User: My target is a Thalassobacter protein of the polyketide cyclase / dehydrase and lipid transport family.

Target: MKLTAKADIAAPIDQAFESLCDPDRLEQTVRGQGGIIRRNPIGPVEEGTQWDARIAFRGASREVSFIVTSLEAPMLMRFRGNGAAFDIAVDVELAVVDAVTTRLTVTTQGAPKTLPARIMMQSLKLAHGQILARYRARIAEYVAETEAEMRLS

Starting minibinder: QSFFSPGSIFNLIYLIYYFFYNDAIDLFIEQAKKTDSSRLKRVARLFEAGSIDDDLDFFELLEEDDEDDEDEDEDD

Folding the sequences together gives this model.
């Protein structure tokens, strides 16, 4: 399943990229919800940085790992997540719109790993417009929160 | 003063797993209630019971669907 969303961030591209590359936010989010997360190697995030986590999703504790597969400032970030029911690949592209505006393009590829998850994803092909609309709403909320925090900083 | 940067792109990984476990599954369950497919209704019941990550349910689904490939209104 492949989903894409675009949104504009009211910031120059270098500022948008730098603001987006803070690993402590992920770790704080996971721990704030009672989860466990470890980063390896410790230190600044770079290509090959990995997290191992146990996070509550839909009422159960689930083990996932995340890895940075590409980090090309200021335009490209790629990540992969591995879990029991789903693997994900996430591409984040930044492009200049003008001196104060950056376009974010987020592309997600989801791969089911269990038969129930495969059946679900095959069925959702018939509801592609609805699932895409929901995906885009989530990305828009994320971008709006990101912009609000950039202004407060 | 802020201890958190809400704009961290790494939170997208968390958000996307949340999306699959919540938004995608909820939409699927909703659609399965409207279909005549017994296979889809059975998967929806598994998800409602919280059985998502286990392939143990895999053998139950195989025994029913792979040989018949029939559409029915209800599972037994």
């Amino acid at each position: 399943m492949k989903l894409t969303a675009k949104a504009d961030i009211a910031a120059p591209i270098d500022q948008a990229f730098e603001s987006l590359c803070d690993p402590d936010r992920l770790e704080q989010t996971v721990r704030g919800q009672g989860g466990i997360i470890r980063r390896n190697p410790i230190g600044p995030v770079e290509e090959g940085t990995q997290w191992d986590a146990r996070i509550a999703f839909r009422g159960a504790s689930r083990e996932v790992s995340f890895i940075v597969t590409s980090l090309e400032a200021p335009m490209l970030m790629r990540f992969r997540g591995n879990g029991a029911a789903f693997d994900i690949a996430v591409d984040v592209e930044l492009a200049v719109v003008d001196a104060v505006t950056t376009r974010l393009t987020v592309t997600t590829q989801g791969a089911p790993k269990t038969l129930p998850a495969r059946i679900m994803m095959q069925s959702l092909k018939l509801a592609h417009g609805q699932i895409l609309a929901r995906y885009r709403a989530r990305i828009a909320e994320y971008v709006a929160e990101t912009e609000a925090e950039m202004r407060l900083s | 003063q802020s201890f958190f940067s809400p704009g961290s792109i790494f939170n997208l990984i968390y958000l996307i797993y949340y999306f699959f476990y919540n938004d995608a599954i909820d939409l699927f369950i909703e659609q399965a209630k409207k279909t005549d497919s017994s296979r889809l209704k059975r998967v929806a019941r598994l998800f409602e019971a919280g059985s998502i990550d286990d392939d143990l349910d895999f053998f139950e689904l195989l025994e029913e669907d792979d040989e018949d490939d029939e559409d029915e209104d209800e599972d037994d």

What site does the binder occupy?

Reply: Its first helix lies between the target's strands and helices, along a hydrophobic surface bordered by arginines. All structures and binding outcomes here are computed rather than measured.

User: Is the binder variant p.Leu12Trp/p.Phe19Trp/p.Leu27Arg predicted to improve on the start?

Reply: No, it is a step backward. Binder Trp12 reaches additional hydrophobic residues, but Trp19 loses target Leu3 and Ile131. Binder Arg27 gives up leucine's packing and sits near target Arg134, where like charges probably repel.

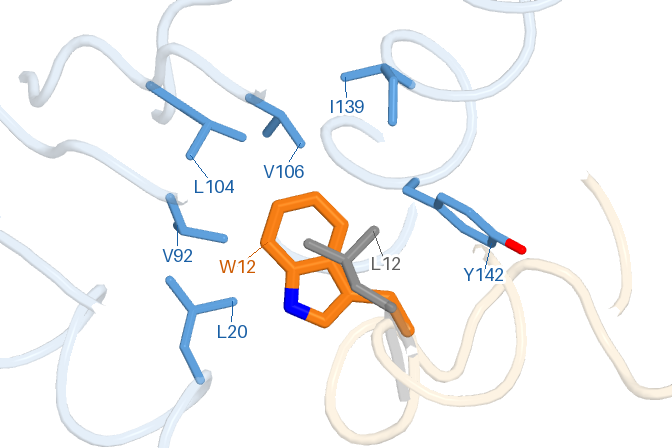
Substitution p.Leu12Trp near target Leu20, Val106 and Tyr142, with the old side chain gray, the new orange and target residues blue. In every panel, a dashed line is a polar contact in that particular model; some don't hold up in repeat predictions, and the text doesn't count them.

User: Would p.Phe19Leu/p.Phe58Ile lose grip on the target?

Reply: Yes, its predicted grip loosens. Binder Phe19 touches target Leu3, Ile131, Arg134 and Tyr135, whereas leucine keeps only Tyr135, suggesting an underfilled pocket. Binder Ile58 still meets target Leu115.

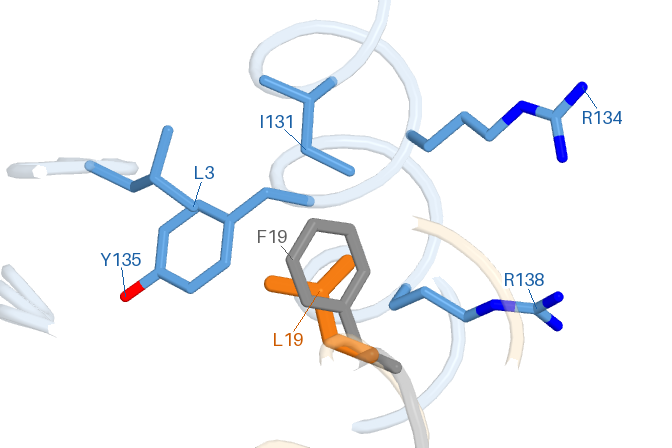
Substitution p.Phe19Leu beside target Leu3, Ile131 and Tyr135.

User: Which direction does binding move with p.Leu12Met/p.Phe47Val?

Reply: Predicted binding stays flat. Binder Met12, similarly hydrophobic, retains target Val106 and Tyr142. The smaller Val47 largely withdraws from target Pro116 and Met120, perhaps offset by new packing from binder Ile52.

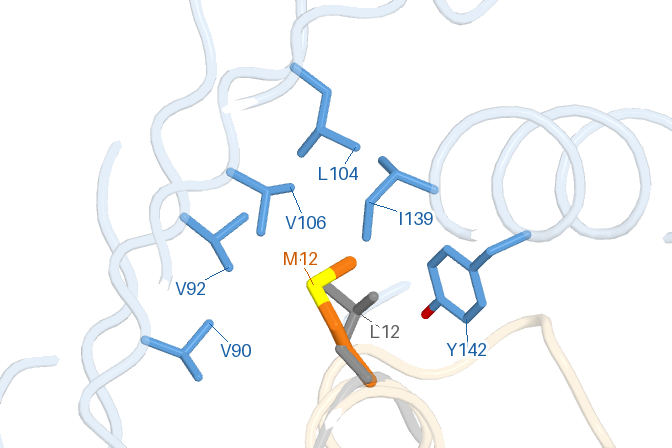
Substitution p.Leu12Met beside target Val106 and Tyr142.

User: Is p.Ala24Phe/p.Leu62Trp an improvement?

Reply: No, it is a predicted setback. Binder Phe24 gains target Met1 and Met121, beyond alanine's reach, and Trp62 meets target Ile119. However, binder Tyr21 loses its backbone hydrogen bond to target Arg58, so the bulk may disturb the helix's seating.

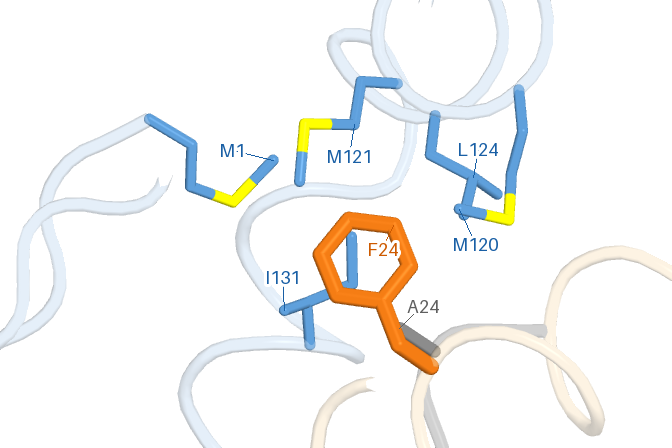
Substitution p.Ala24Phe among target Met1, Met121 and Leu124.

User: Would p.Ile9Lys/p.Leu56Ile/p.Phe58Glu loosen the grip?

Reply: No, the modelled grip tightens, making this the incumbent, the design that subsequent substitutions build on. Binder Ile56 gains target Pro116, and Glu58 keeps target Leu115. Yet binder Lys9 abandons isoleucine's packing and backbone hydrogen bonds with target Leu20 and Tyr142. The contacts do not readily explain the gain.

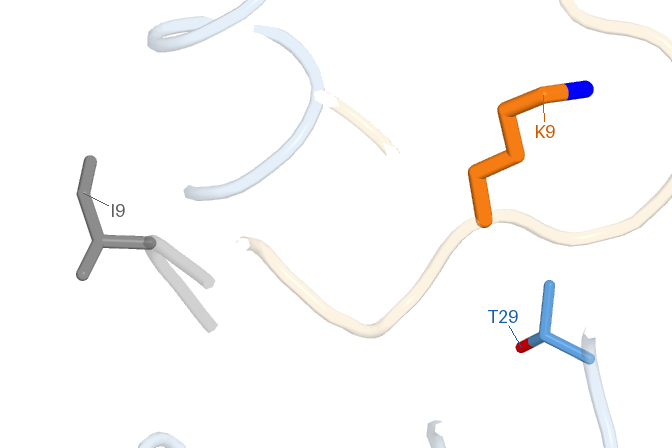
Substitution p.Ile9Lys near target Thr29, with the old binder overlaid on the new pose.

User: Which way does binding go with p.Phe19Tyr/p.Phe20Asn/p.Asn22Tyr?

Reply: Downward, in the prediction. Binder Tyr19 leaves its pocket for target Arg138, and the small, polar Asn20 loses target Phe86, Ile88 and Met121. That probably outweighs the new hydrogen bond from binder Tyr22 to the backbone of target Ala56.

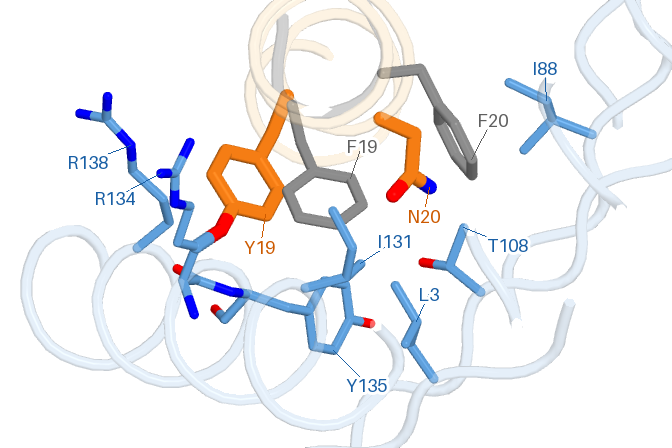
Substitutions p.Phe19Tyr/p.Phe20Asn near target Ile88, Thr108 and Arg138.

User: Is p.Gly7Val/p.Leu27Glu/p.Phe28Leu expected to beat the incumbent?

Reply: No, it falls behind. Binder Glu27 forms a salt bridge with target Arg134, but Leu28 loses phenylalanine's contacts with target Ser123 and Leu124. Binder position 7 stays unengaged. The charge pair may not repay the lost packing.

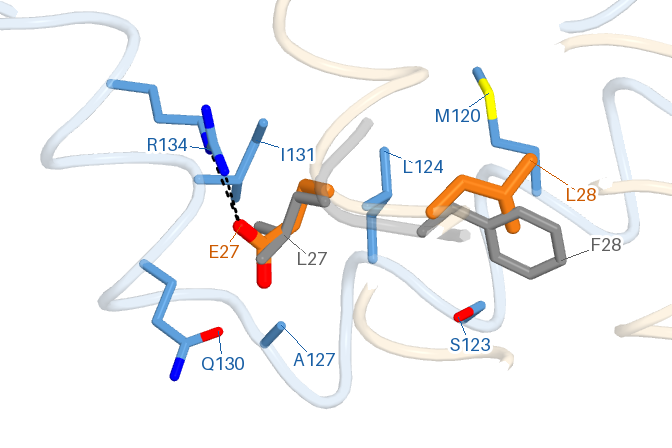
Substitutions p.Leu27Glu/p.Phe28Leu near target Met120, Leu124 and Arg134.

User: Would p.Tyr14Glu/p.Asp53Phe lose grip?

Reply: Yes, its predicted grip loosens greatly. Binder Glu14 loses tyrosine's packing against target Ile55 and Phe57, while Phe53 forfeits the salt bridge to target Arg62. Both plausibly hurt, since one patch suits a ring and the other an acid.

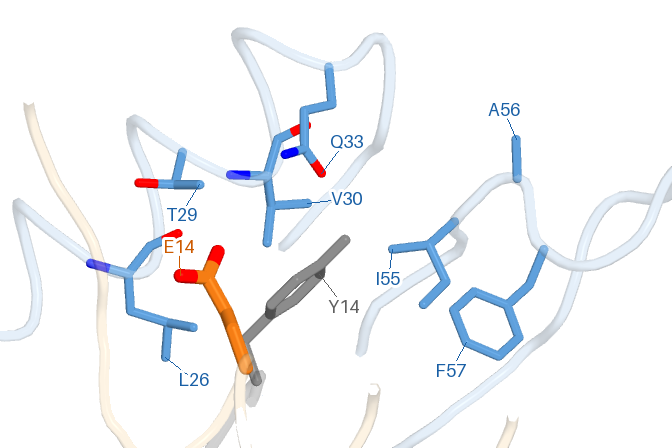
Substitution p.Tyr14Glu near target Thr29, Ile55 and Phe57.

User: Where does binding move with p.Ile13Pro/p.Gln31Arg?

Reply: Upward in the prediction, so this becomes the incumbent. Binder Pro13 keeps target Phe66 and Phe79 and adds Leu26. It sits in the helix's first turn, where proline's rigid ring is often tolerated. Binder Arg31 retains target Ala127 but loses a hydrogen bond to Gln130. Neither substitution can be credited alone.

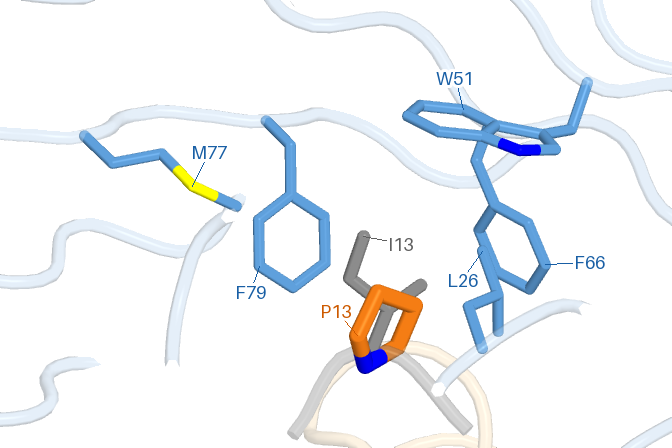
Substitution p.Ile13Pro beside target Leu26, Phe66 and Phe79.

User: Does p.Asp23Glu/p.Asp54Lys improve on that?

Reply: No, it is predicted to be roughly equal, so the incumbent stays. The longer binder Glu23 forms salt bridges with target Arg134 as well as Arg138, without evident benefit. Binder position 54 only grazes the target either way.

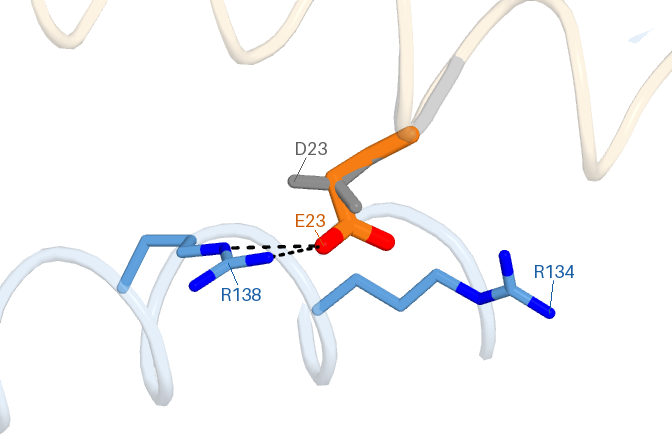
Substitution p.Asp23Glu beside target Arg134 and Arg138.

User: Would p.Phe3Leu/p.Ala24Leu/p.Ile52Leu weaken the hold?

Reply: Yes, the computed hold weakens. Binder Leu24 adds target Met1, Leu52 adds target Arg62, and binder position 3 remains free. Binder Tyr21 again loses its bond to target Arg58, hinting that enlarging Ala24 shifts the helix.

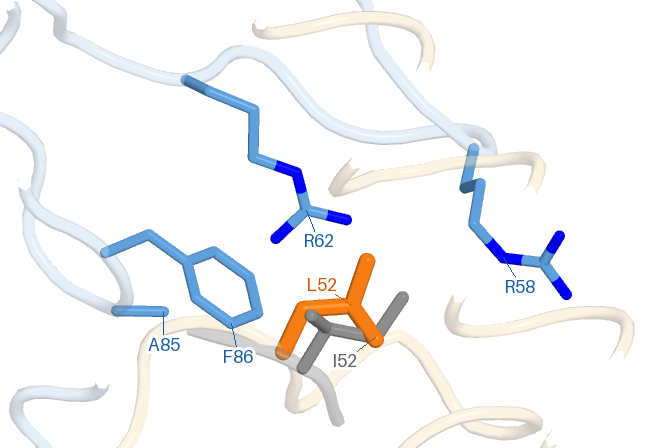
Substitution p.Ile52Leu beside target Arg58 and Arg62.

User: Which direction does p.Ile16Val/p.Tyr18Phe take binding?

Reply: Nowhere; predicted binding is level. Binder Val16 keeps target Ile88 and Val90, and Phe18 keeps target Phe57 and Arg138. The removed methyl and hydroxyl groups appear dispensable.

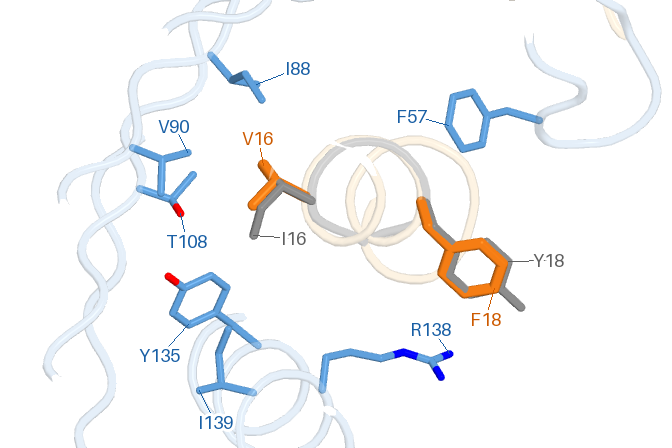
Substitutions p.Ile16Val/p.Tyr18Phe near target Phe57, Ile88 and Arg138.

User: Is p.Phe10Leu/p.Glu30Asp predicted to be better?

Reply: No, about the same. Binder position 10 trades a backbone hydrogen bond with target Arg25 for packing against Tyr142. The shorter binder Asp30 loses the salt bridge to target Arg134, which may therefore be nonessential.

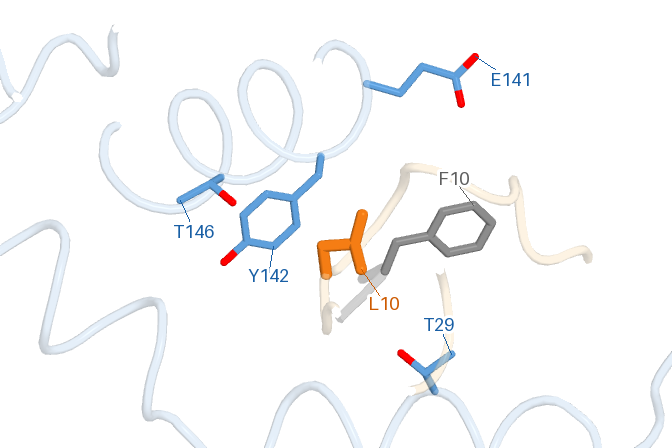
Substitution p.Phe10Leu near target Thr29 and Tyr142.

User: Would the grip slip with p.Tyr14Trp/p.Ile52Tyr?

Reply: Yes, it is expected to slip. Binder Tyr52 gains target Arg62 and Ala85, but Trp14 loses target Phe57, and binder Tyr17 loses its hydrogen bond to target Gly81. The larger ring at 14 may unsettle its neighbours.

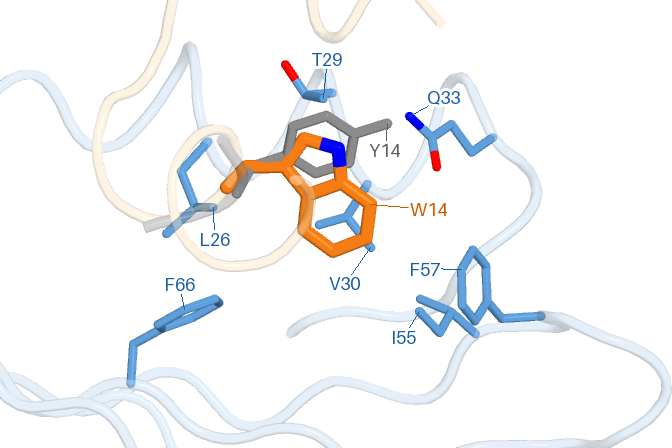
Substitution p.Tyr14Trp near target Gln33, Ile55 and Phe57.

User: How does binding shift with p.Pro13Ile/p.Arg31Glu/p.Arg39Leu?

Reply: Downward, as modelled. Binder Ile13 loses target Leu26, Glu31 only brushes target Ala127, and Leu39 keeps target Ile119. This fits a benefit from proline, though removing two arginines from an already acidic binder could also matter.

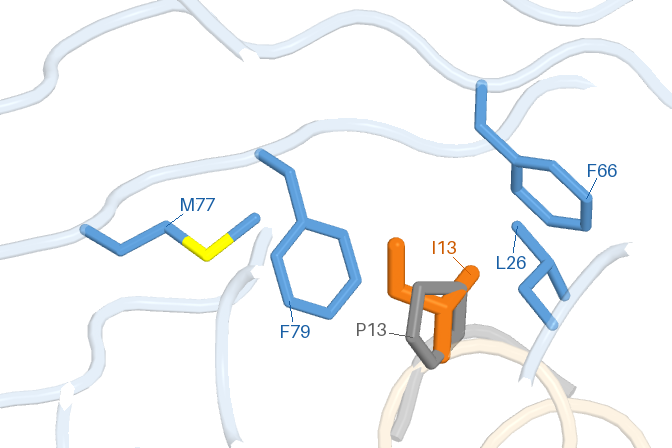
Substitution p.Pro13Ile near target Leu26, Phe66 and Phe79.

User: Does p.Tyr14Trp/p.Phe19Trp/p.Leu46Tyr surpass the incumbent?

Reply: No, it is a large predicted step backward. Binder Trp14 moves from target Ile55 and Phe57 to Leu26 and Phe66, while Trp19 touches only target Arg138. Binder Tyr46 gains packing against target Pro116, but the tryptophans seem too bulky for the original fit.

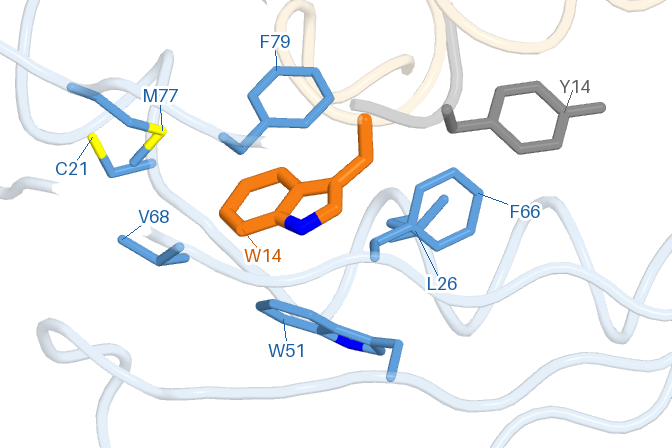
Substitution p.Tyr14Trp near target Leu26 and Phe66, with the old binder overlaid on the new pose.

User: Which design is best overall?

Reply: The predictions favor the incumbent, which carries p.Ile9Lys/p.Ile13Pro/p.Gln31Arg/p.Leu56Ile/p.Phe58Glu and has a confidently modelled interface.

Its sequence: QSFFSPGSKFNLPYLIYYFFYNDAIDLFIERAKKTDSSRLKRVARLFEAGSIDDDIDEFELLEEDDEDDEDEDEDD

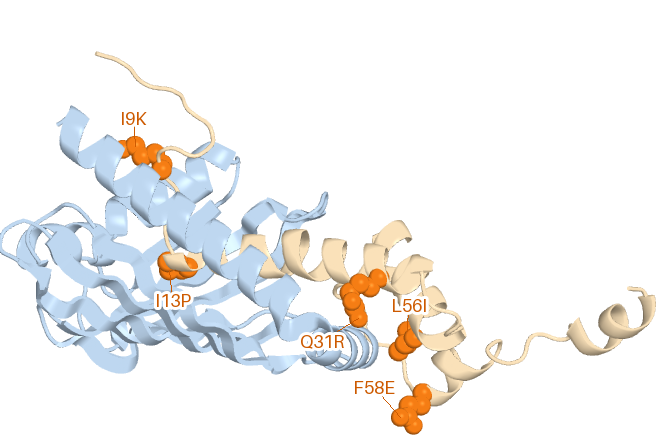
The final complex, with the target pale blue, the binder pale orange and substituted side chains as orange spheres.

User: What does this target want from a binder?

Reply: The predictions favor a first helix with closely fitted aromatic rings, although grouped substitutions leave individual effects uncertain. Binder Tyr14 suits target Ile55 and Phe57, Phe19 suits target Leu3 and Ile131, Phe20 suits target Phe86 and Ile88, and Phe28 suits target Met120 and Leu124. Binder Tyr17 and Tyr21, never varied, supply both packing and hydrogen bonds.

Around that core, the binder appears well served by proline at 13, moderate hydrophobic side chains at 12 and 16, and alanine at 24. Its acids at 23, 26 and 53 pair with target Arg138, Arg58 and Arg62, respectively.

The predictions disfavor binders with tryptophan at 14 or 19, smaller or more polar replacements at 14, 19, 20 or 28, bulk at 24, or a positive charge beside target Arg134. Extra contacts seem worth little when they disturb the aromatic core.